Interviewer: What is the target, and where does the binder sit?

Designer: It is the CS domain of mouse NudC domain-containing protein 2. A 68-residue minibinder lays two helices across its strands, an acidic patch and a short helix. All structures and changes in binding here are computed rather than measured.

Interviewer: The target sequence is: CGTPWGQWYQTLEEVFIEVQVPPGTRAQDIQCGLQSRHVALAVGGREILKGKLFDSTIADEGTWTLEDRKMVRIVLTKTKRDAANCWTSLL

The starting binder is: HSPSERRLQRMRRNLKQIIRDLLDLLDSIRQFPRIGGMADRKKAALAATKKLIQAAQNMLDRVEDALA

This is the structural model for those sequences.
């Protein structure tokens, strides 16, 4: 799914959030909070994404990385992994 | 390019590969079941792997700043 800041997509078990960031962005410029049902991402103090997720995730398994200094990638693990629990929206 | 710049470029390549490998490891750890004695080990391994990823990203930032 496309968004103004990038895209998100999912598998049965995981949710992926990919946020485009300005060239030259450093990992220290990123503030990312990942909780069971909440996500927050700010880059250089500017909030890009914040809200309650469609469904719960396993908080300990959530990660974020800055890839190639162009993209923040967030990976979340769904708590409910049944095919019937496909997320119809990110938030 | 100077010898120190070539060393920094090599460090950058190595750090990027390390981060990719750590992300693969994290995915593998996620596949472990949370039952029996594995739950505490899985949680500890996830935390340790996430710390290593952050440390590698911080070092990559320093290397890229030095190359800029």
């Amino acid at each position: 799914c496309g968004t103004p800041w990038g895209q998100w997509y999912q598998t049965l078990e995981e949710v992926f959030i990919e946020v485009q960031v300005p060239p030259g962005t450093r990992a220290q410029d990123i503030q990312c909070g990942l909780q069971s049902r909440h996500v927050a991402l700010a880059v250089g103090g500017r909030e890009i994404l914040k809200g309650k997720l469609f469904d719960s995730t396993i908080a300990d398994e959530g990660t974020w990385t800055l890839e190639d200094r162009k993209m923040v990638r967030i990976v979340l693990t769904k708590t409910k992994r049944d095919a019937a629990n496909c997320w119809t929206s990110l938030l | 390019h100077s010898p120190s710049e070539r060393r920094l470029q090599r460090m950058r390549r190595n750090l990027k590969q390390i981060i990719r490998d750590l992300l693969d490891l994290l995915d593998s750890i996620r596949q472990f079941p949370r039952i029996g004695g594995m739950a505490d080990r899985k949680k500890a391994a996830l935390a340790a792997t996430k710390k290593l990823i952050q440390a590698a990203q911080n070092m990559l930032d320093r290397v890229e700043d030095a190359l800029a």

Take lysine in place of the binder's Arg30 and serine in place of its Asp61. Is the predicted effect enhancing, neutral or detrimental?

Designer: Arg30 hydrogen-bonds to target Thr63 and the Glu61 backbone, and touches Val75. Asp61 rests on target Arg26 and Ala27, bonding to the Ala27 and Gln28 backbone. The prediction is strongly enhancing, and this candidate becomes the parent for further mutations. Lys30 forms a salt bridge with target Glu14, while Ser61 keeps the Arg26 contact and Ala27 bond. Charge pairing and a compact side chain may both help.

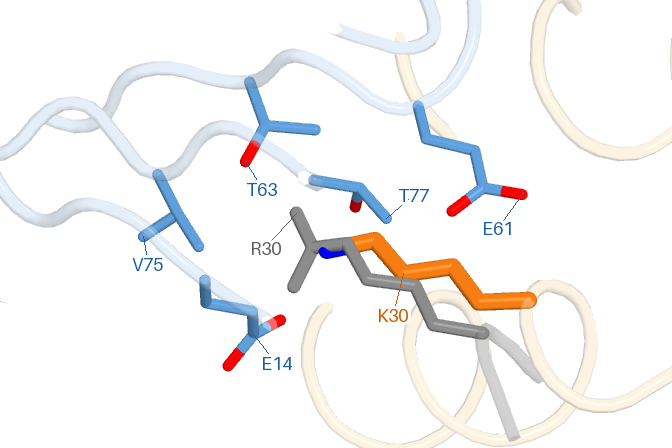
Lysine (orange) in place of Arg30 (gray), with target Glu14, Glu61, Thr63 and Val75 in blue. Throughout, dashed lines are the polar contacts of just the one model drawn; the discussion ignores those that don't recur across predictions.

Interviewer: What do phenylalanine in place of Asn58 and aspartate in place of Arg62 do to binding?

Designer: Asn58 grazes target Ala27 and Gln28; Arg62 has no lasting partner. Predicted binding strengthens slightly, and both mutations join the parent. Phe58 lies against those two target residues, and both its backbone and Asp62 hydrogen-bond to Gln28. Binder Asp65 loses its salt bridge to target Arg26, perhaps limiting the gain.

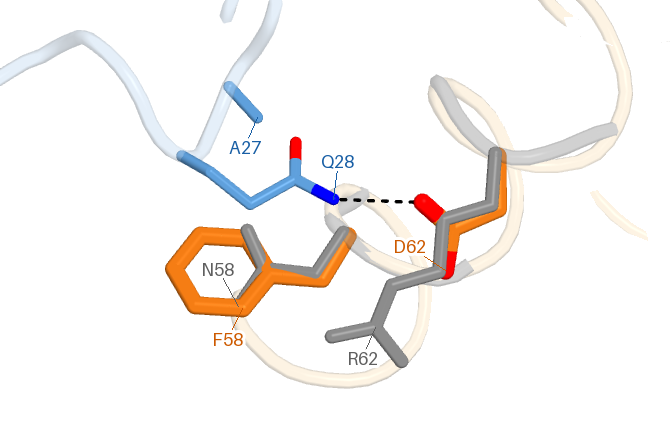
Phenylalanine in place of Asn58 and aspartate in place of Arg62, with target Ala27 and Gln28.

Interviewer: Do glutamate in place of Lys30 and histidine in place of Asp62 weaken or strengthen the grip?

Designer: Lys30 pairs with target Glu14, and Asp62 with target Gln28. The modelled grip weakens greatly. No reliable placement emerges, but glutamate would plausibly be repelled by target Glu14 and Glu61.

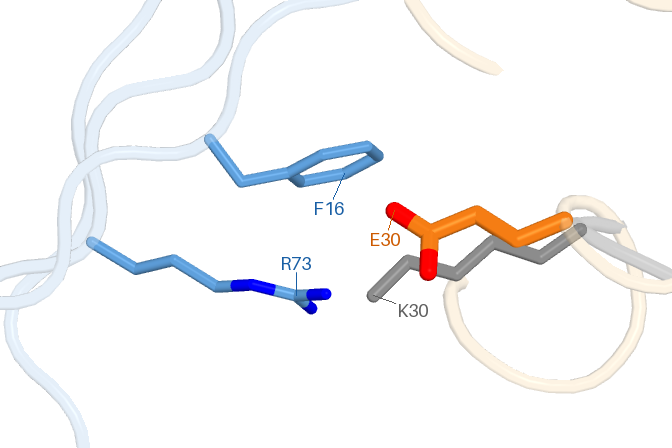
Glutamate in place of Lys30, with the parent overlaid on the new pose and target Phe16 and Arg73 drawn.

Interviewer: Is a candidate with tyrosine in place of Phe58 and tryptophan in place of Ser61 predicted to bind better?

Designer: The old pair covers target Arg26, Ala27 and Gln28. No, it is predicted far worse. Trp61 reaches target Trp64 and Leu66, but binder Tyr58 and Asp62 both let go of Gln28. The added bulk may displace this end of the helix.

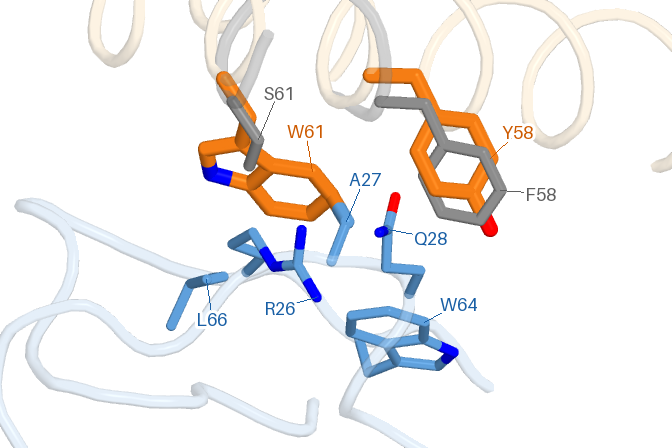
Tryptophan in place of Ser61 and tyrosine in place of Phe58, with target Arg26, Ala27, Gln28, Trp64 and Leu66.

Interviewer: With arginine in place of Lys43 and aspartate in place of Glu64, would the candidate outcompete the parent?

Designer: Lys43 brushes target Asp60, and Glu64 forms a salt bridge with target Arg69. Plausibly not; the predictions look evenly matched, so the parent stays. Arg43 bridges to Asp60 while the shorter Asp64 loses its partner, changes that may cancel.

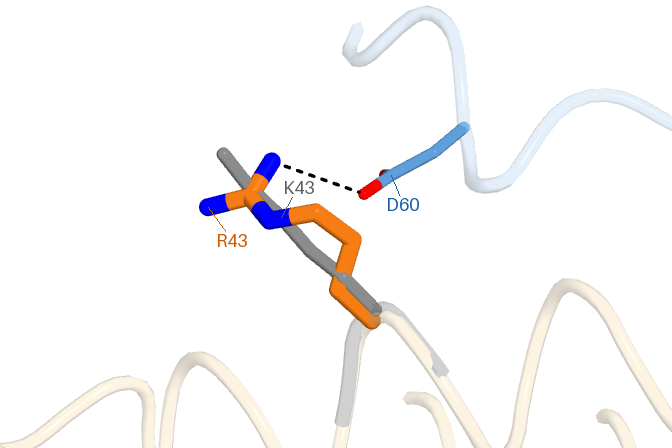
Arginine in place of Lys43, with target Asp60.

Interviewer: Classify arginine in place of both Ser4 and Asn14: enhancing, neutral or detrimental?

Designer: Neither original residue stays in touch with the target. The prediction is neutral, and neither mutation is kept. The arginines find no partners either, which probably explains it.

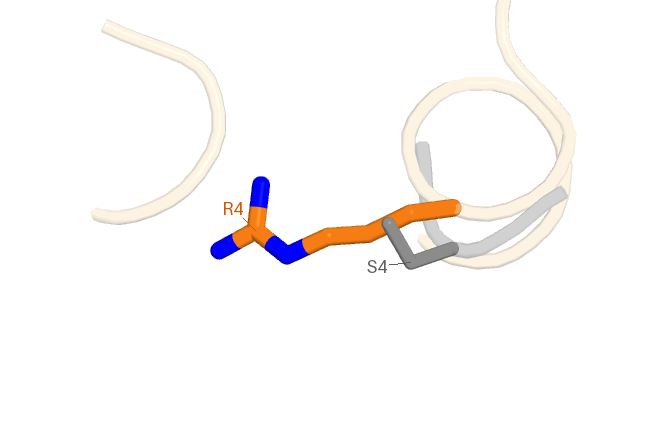
Arginine in place of Ser4, with no target residue near enough to draw.

Interviewer: What happens to binding with glutamine in place of Leu46 and aspartate in place of Ser61?

Designer: Leu46 leans on target Asp60, and Ser61 meets target Arg26 and Ala27. Predicted binding weakens. Gln46 only skims the surface. Asp61 bonds to target Gln28, but binder Phe58 and Asp62 lose their bonds there, suggesting competition among neighbours.

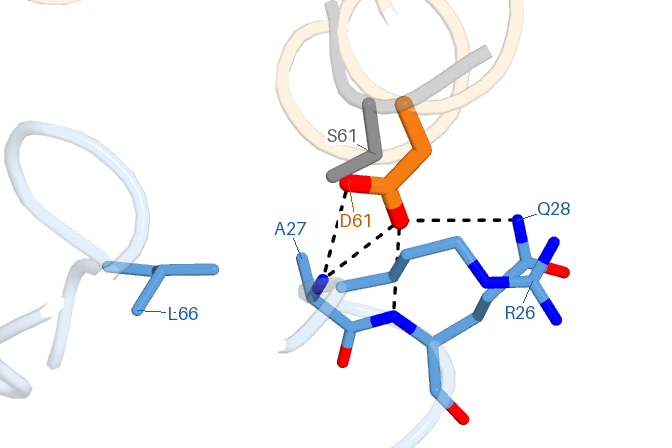
Aspartate in place of Ser61, with target Arg26, Ala27, Gln28 and Leu66.

Interviewer: Does glutamine in place of Leu46, now with asparagine in place of Phe58, loosen or tighten the grip?

Designer: Leu46 touches target Asp60, and Phe58 covers target Ala27 and Gln28. The computed grip loosens sharply. Gln46 still meets Asp60, but Asn58 gives up Ala27, so the ring's packing may matter. Both Gln46 candidates also lose the bridge from binder Arg34 to Asp60, so the blame may be shared.

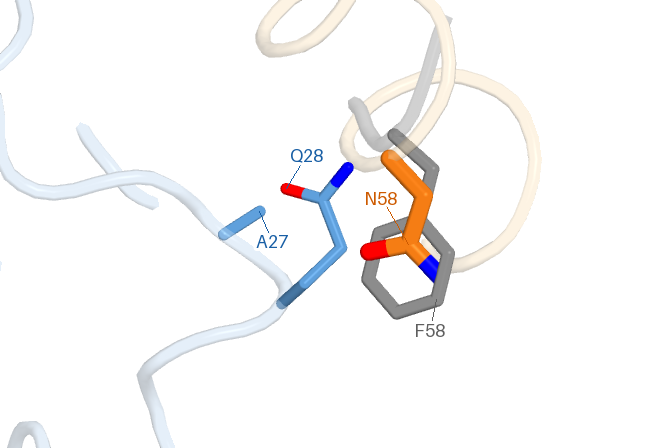
Asparagine in place of Phe58, with target Ala27 and Gln28.

Interviewer: Are aspartate in place of Lys42 and isoleucine in place of Lys50 predicted to make a better binder?

Designer: Lys42 pairs with target Glu61. Lys50 bonds to the target backbone at Asp60 and Gly62 and lies on Thr63. No, predicted far worse, with no trustworthy pose. Aspartate probably faces repulsion, and isoleucine's side chain cannot donate those hydrogen bonds.

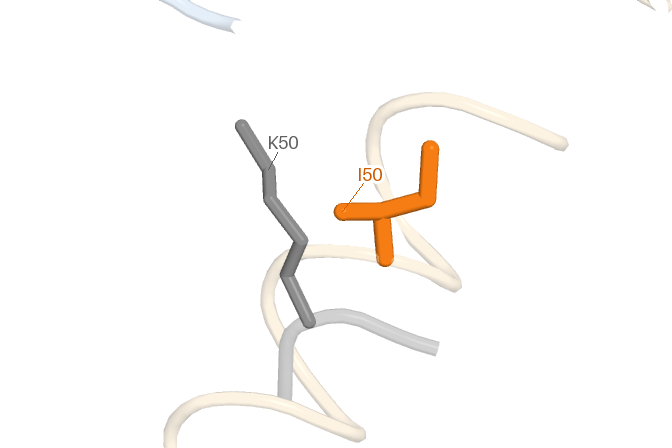
Isoleucine in place of Lys50, with the parent overlaid on the new pose and no target residue near enough to draw.

Interviewer: Would threonine in place of Phe58 and glutamine in place of Ser61 let a candidate outcompete the parent?

Designer: The parent's residues hold target Arg26 through Gln28. No, it is expected to lose by a wide margin. Thr58 makes no lasting contact, and Gln61 touches Arg26 without serine's bond to Ala27. Both losses plausibly contribute.

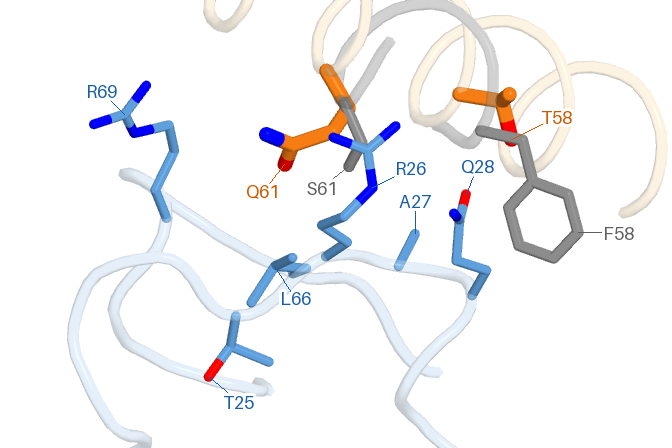
Glutamine in place of Ser61 and threonine in place of Phe58, with target Arg26, Ala27 and Gln28.

Interviewer: How would you classify alanine in place of Ser28 with arginine in place of Gln54?

Designer: Neither position steadily engages the target in the parent. The computed effect is neutral, so the parent stands. Arg54 rests on target Trp64 and bonds to its backbone, but binder Glu64 and Asp65 lose their bridges to target Arg69, possibly offsetting the new contacts.

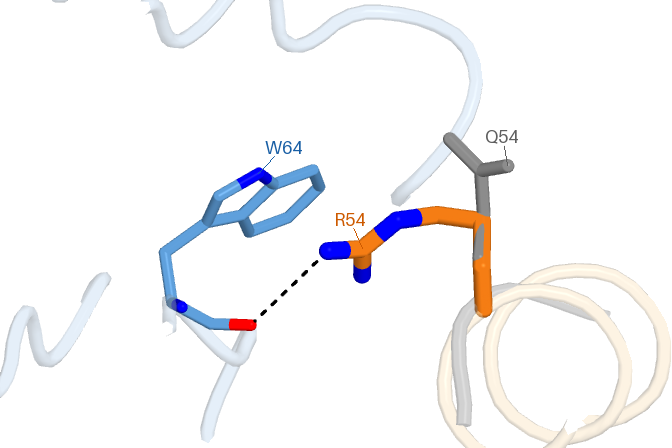
Arginine in place of Gln54, with target Trp64.

Interviewer: What do histidine in place of Arg34 and asparagine in place of Ser61 do to binding?

Designer: Arg34, in the binder's loop, bridges to target Asp60 and Glu61; Ser61 meets target Arg26 and Ala27. Predicted binding weakens greatly. His34, shorter and mostly uncharged, loses both bridges, a likely cost. Asn61 keeps serine's contacts and adds target Arg69, but binder Phe58 loses its backbone bond, so either mutation could be responsible.

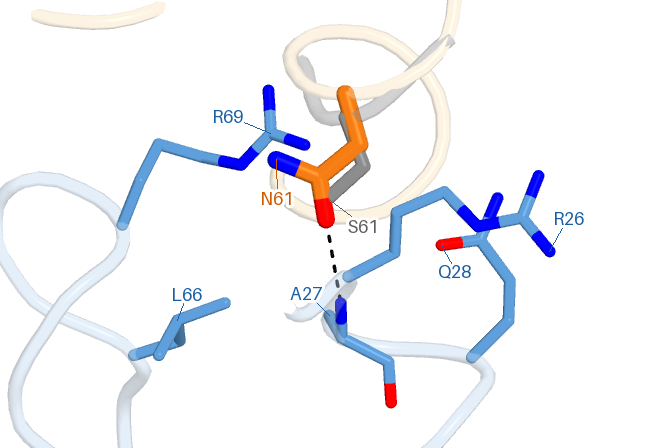
Asparagine in place of Ser61, with target Arg26, Ala27, Gln28 and Arg69.

Interviewer: Do alanine in place of Lys51 and leucine in place of Ile53 weaken or strengthen the grip?

Designer: Lys51 has no regular target partner, and Ile53 just reaches target Thr65. The predicted grip strengthens slightly, and both mutations enter the parent. Ala51 stays clear, Leu53 settles against Thr65, and binder Asp65 regains its bridge to target Arg26. Leucine's shape may fit better, though its effect is not isolated.

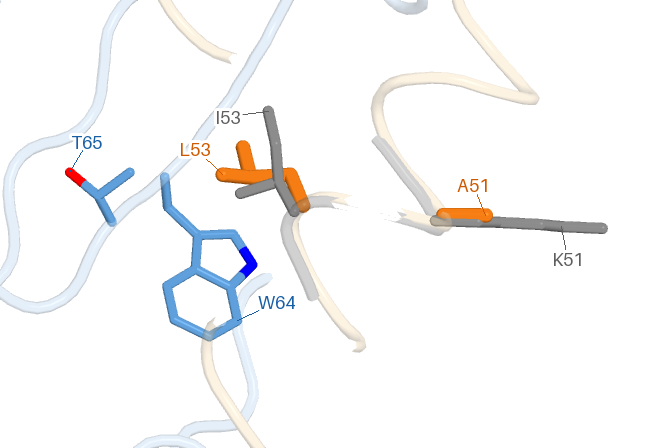
Leucine in place of Ile53 and alanine in place of Lys51, with target Trp64 and Thr65.

Interviewer: Is a candidate with glutamine in place of Lys50 and glutamate in place of Asp65 predicted to be better?

Designer: Lys50 bonds to the target's Asp60 and Gly62 backbone, while Asp65 both touches and pairs with target Arg26. No, predicted slightly worse. Gln50 preserves those bonds and adds one to target Thr63; Glu65 keeps only the salt bridge. Losing positive charge near the acidic patch, or packing against Arg26, may explain the dip.

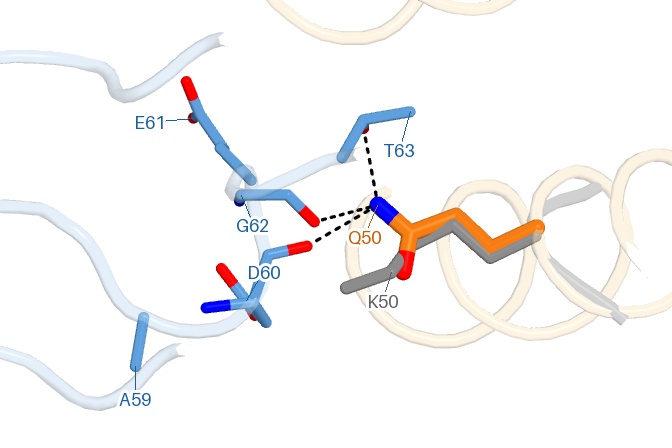
Glutamine in place of Lys50, with target Asp60, Gly62 and Thr63.

Interviewer: Which candidate ranks highest overall?

Designer: The one carrying Lys30, Ala51, Leu53, Phe58, Ser61 and Asp62, predicted to bind far better than the start. Its sequence is: HSPSERRLQRMRRNLKQIIRDLLDLLDSIKQFPRIGGMADRKKAALAATKALLQAAQFMLSDVEDALA

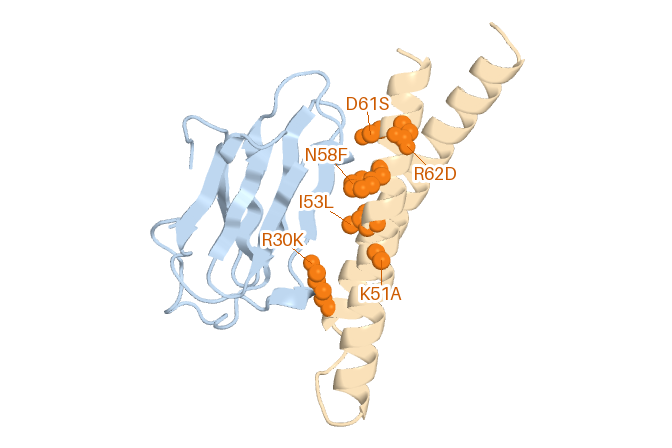
The final complex, with the target pale blue, the binder pale orange and side chains that differ from the start as orange spheres.

Interviewer: What does this target want from a binder?

Designer: The mutations come in pairs, so individual roles are inferred. The predictions favor positive charge facing the target's acids: Lys30 for target Glu14, Arg34 for target Asp60 and Glu61, and Lys42 for Glu61 too. They favor a hydrogen-bond donor at binder position 50 and, modestly, Leu53 against target Thr65. Along target Arg26 to Gln28, they favor phenylalanine at 58, a small serine at 61 and aspartates at 62 and 65. They disfavor acids at 30 or 42, larger residues at 61, glutamine at 46, and giving up Arg34 or Phe58.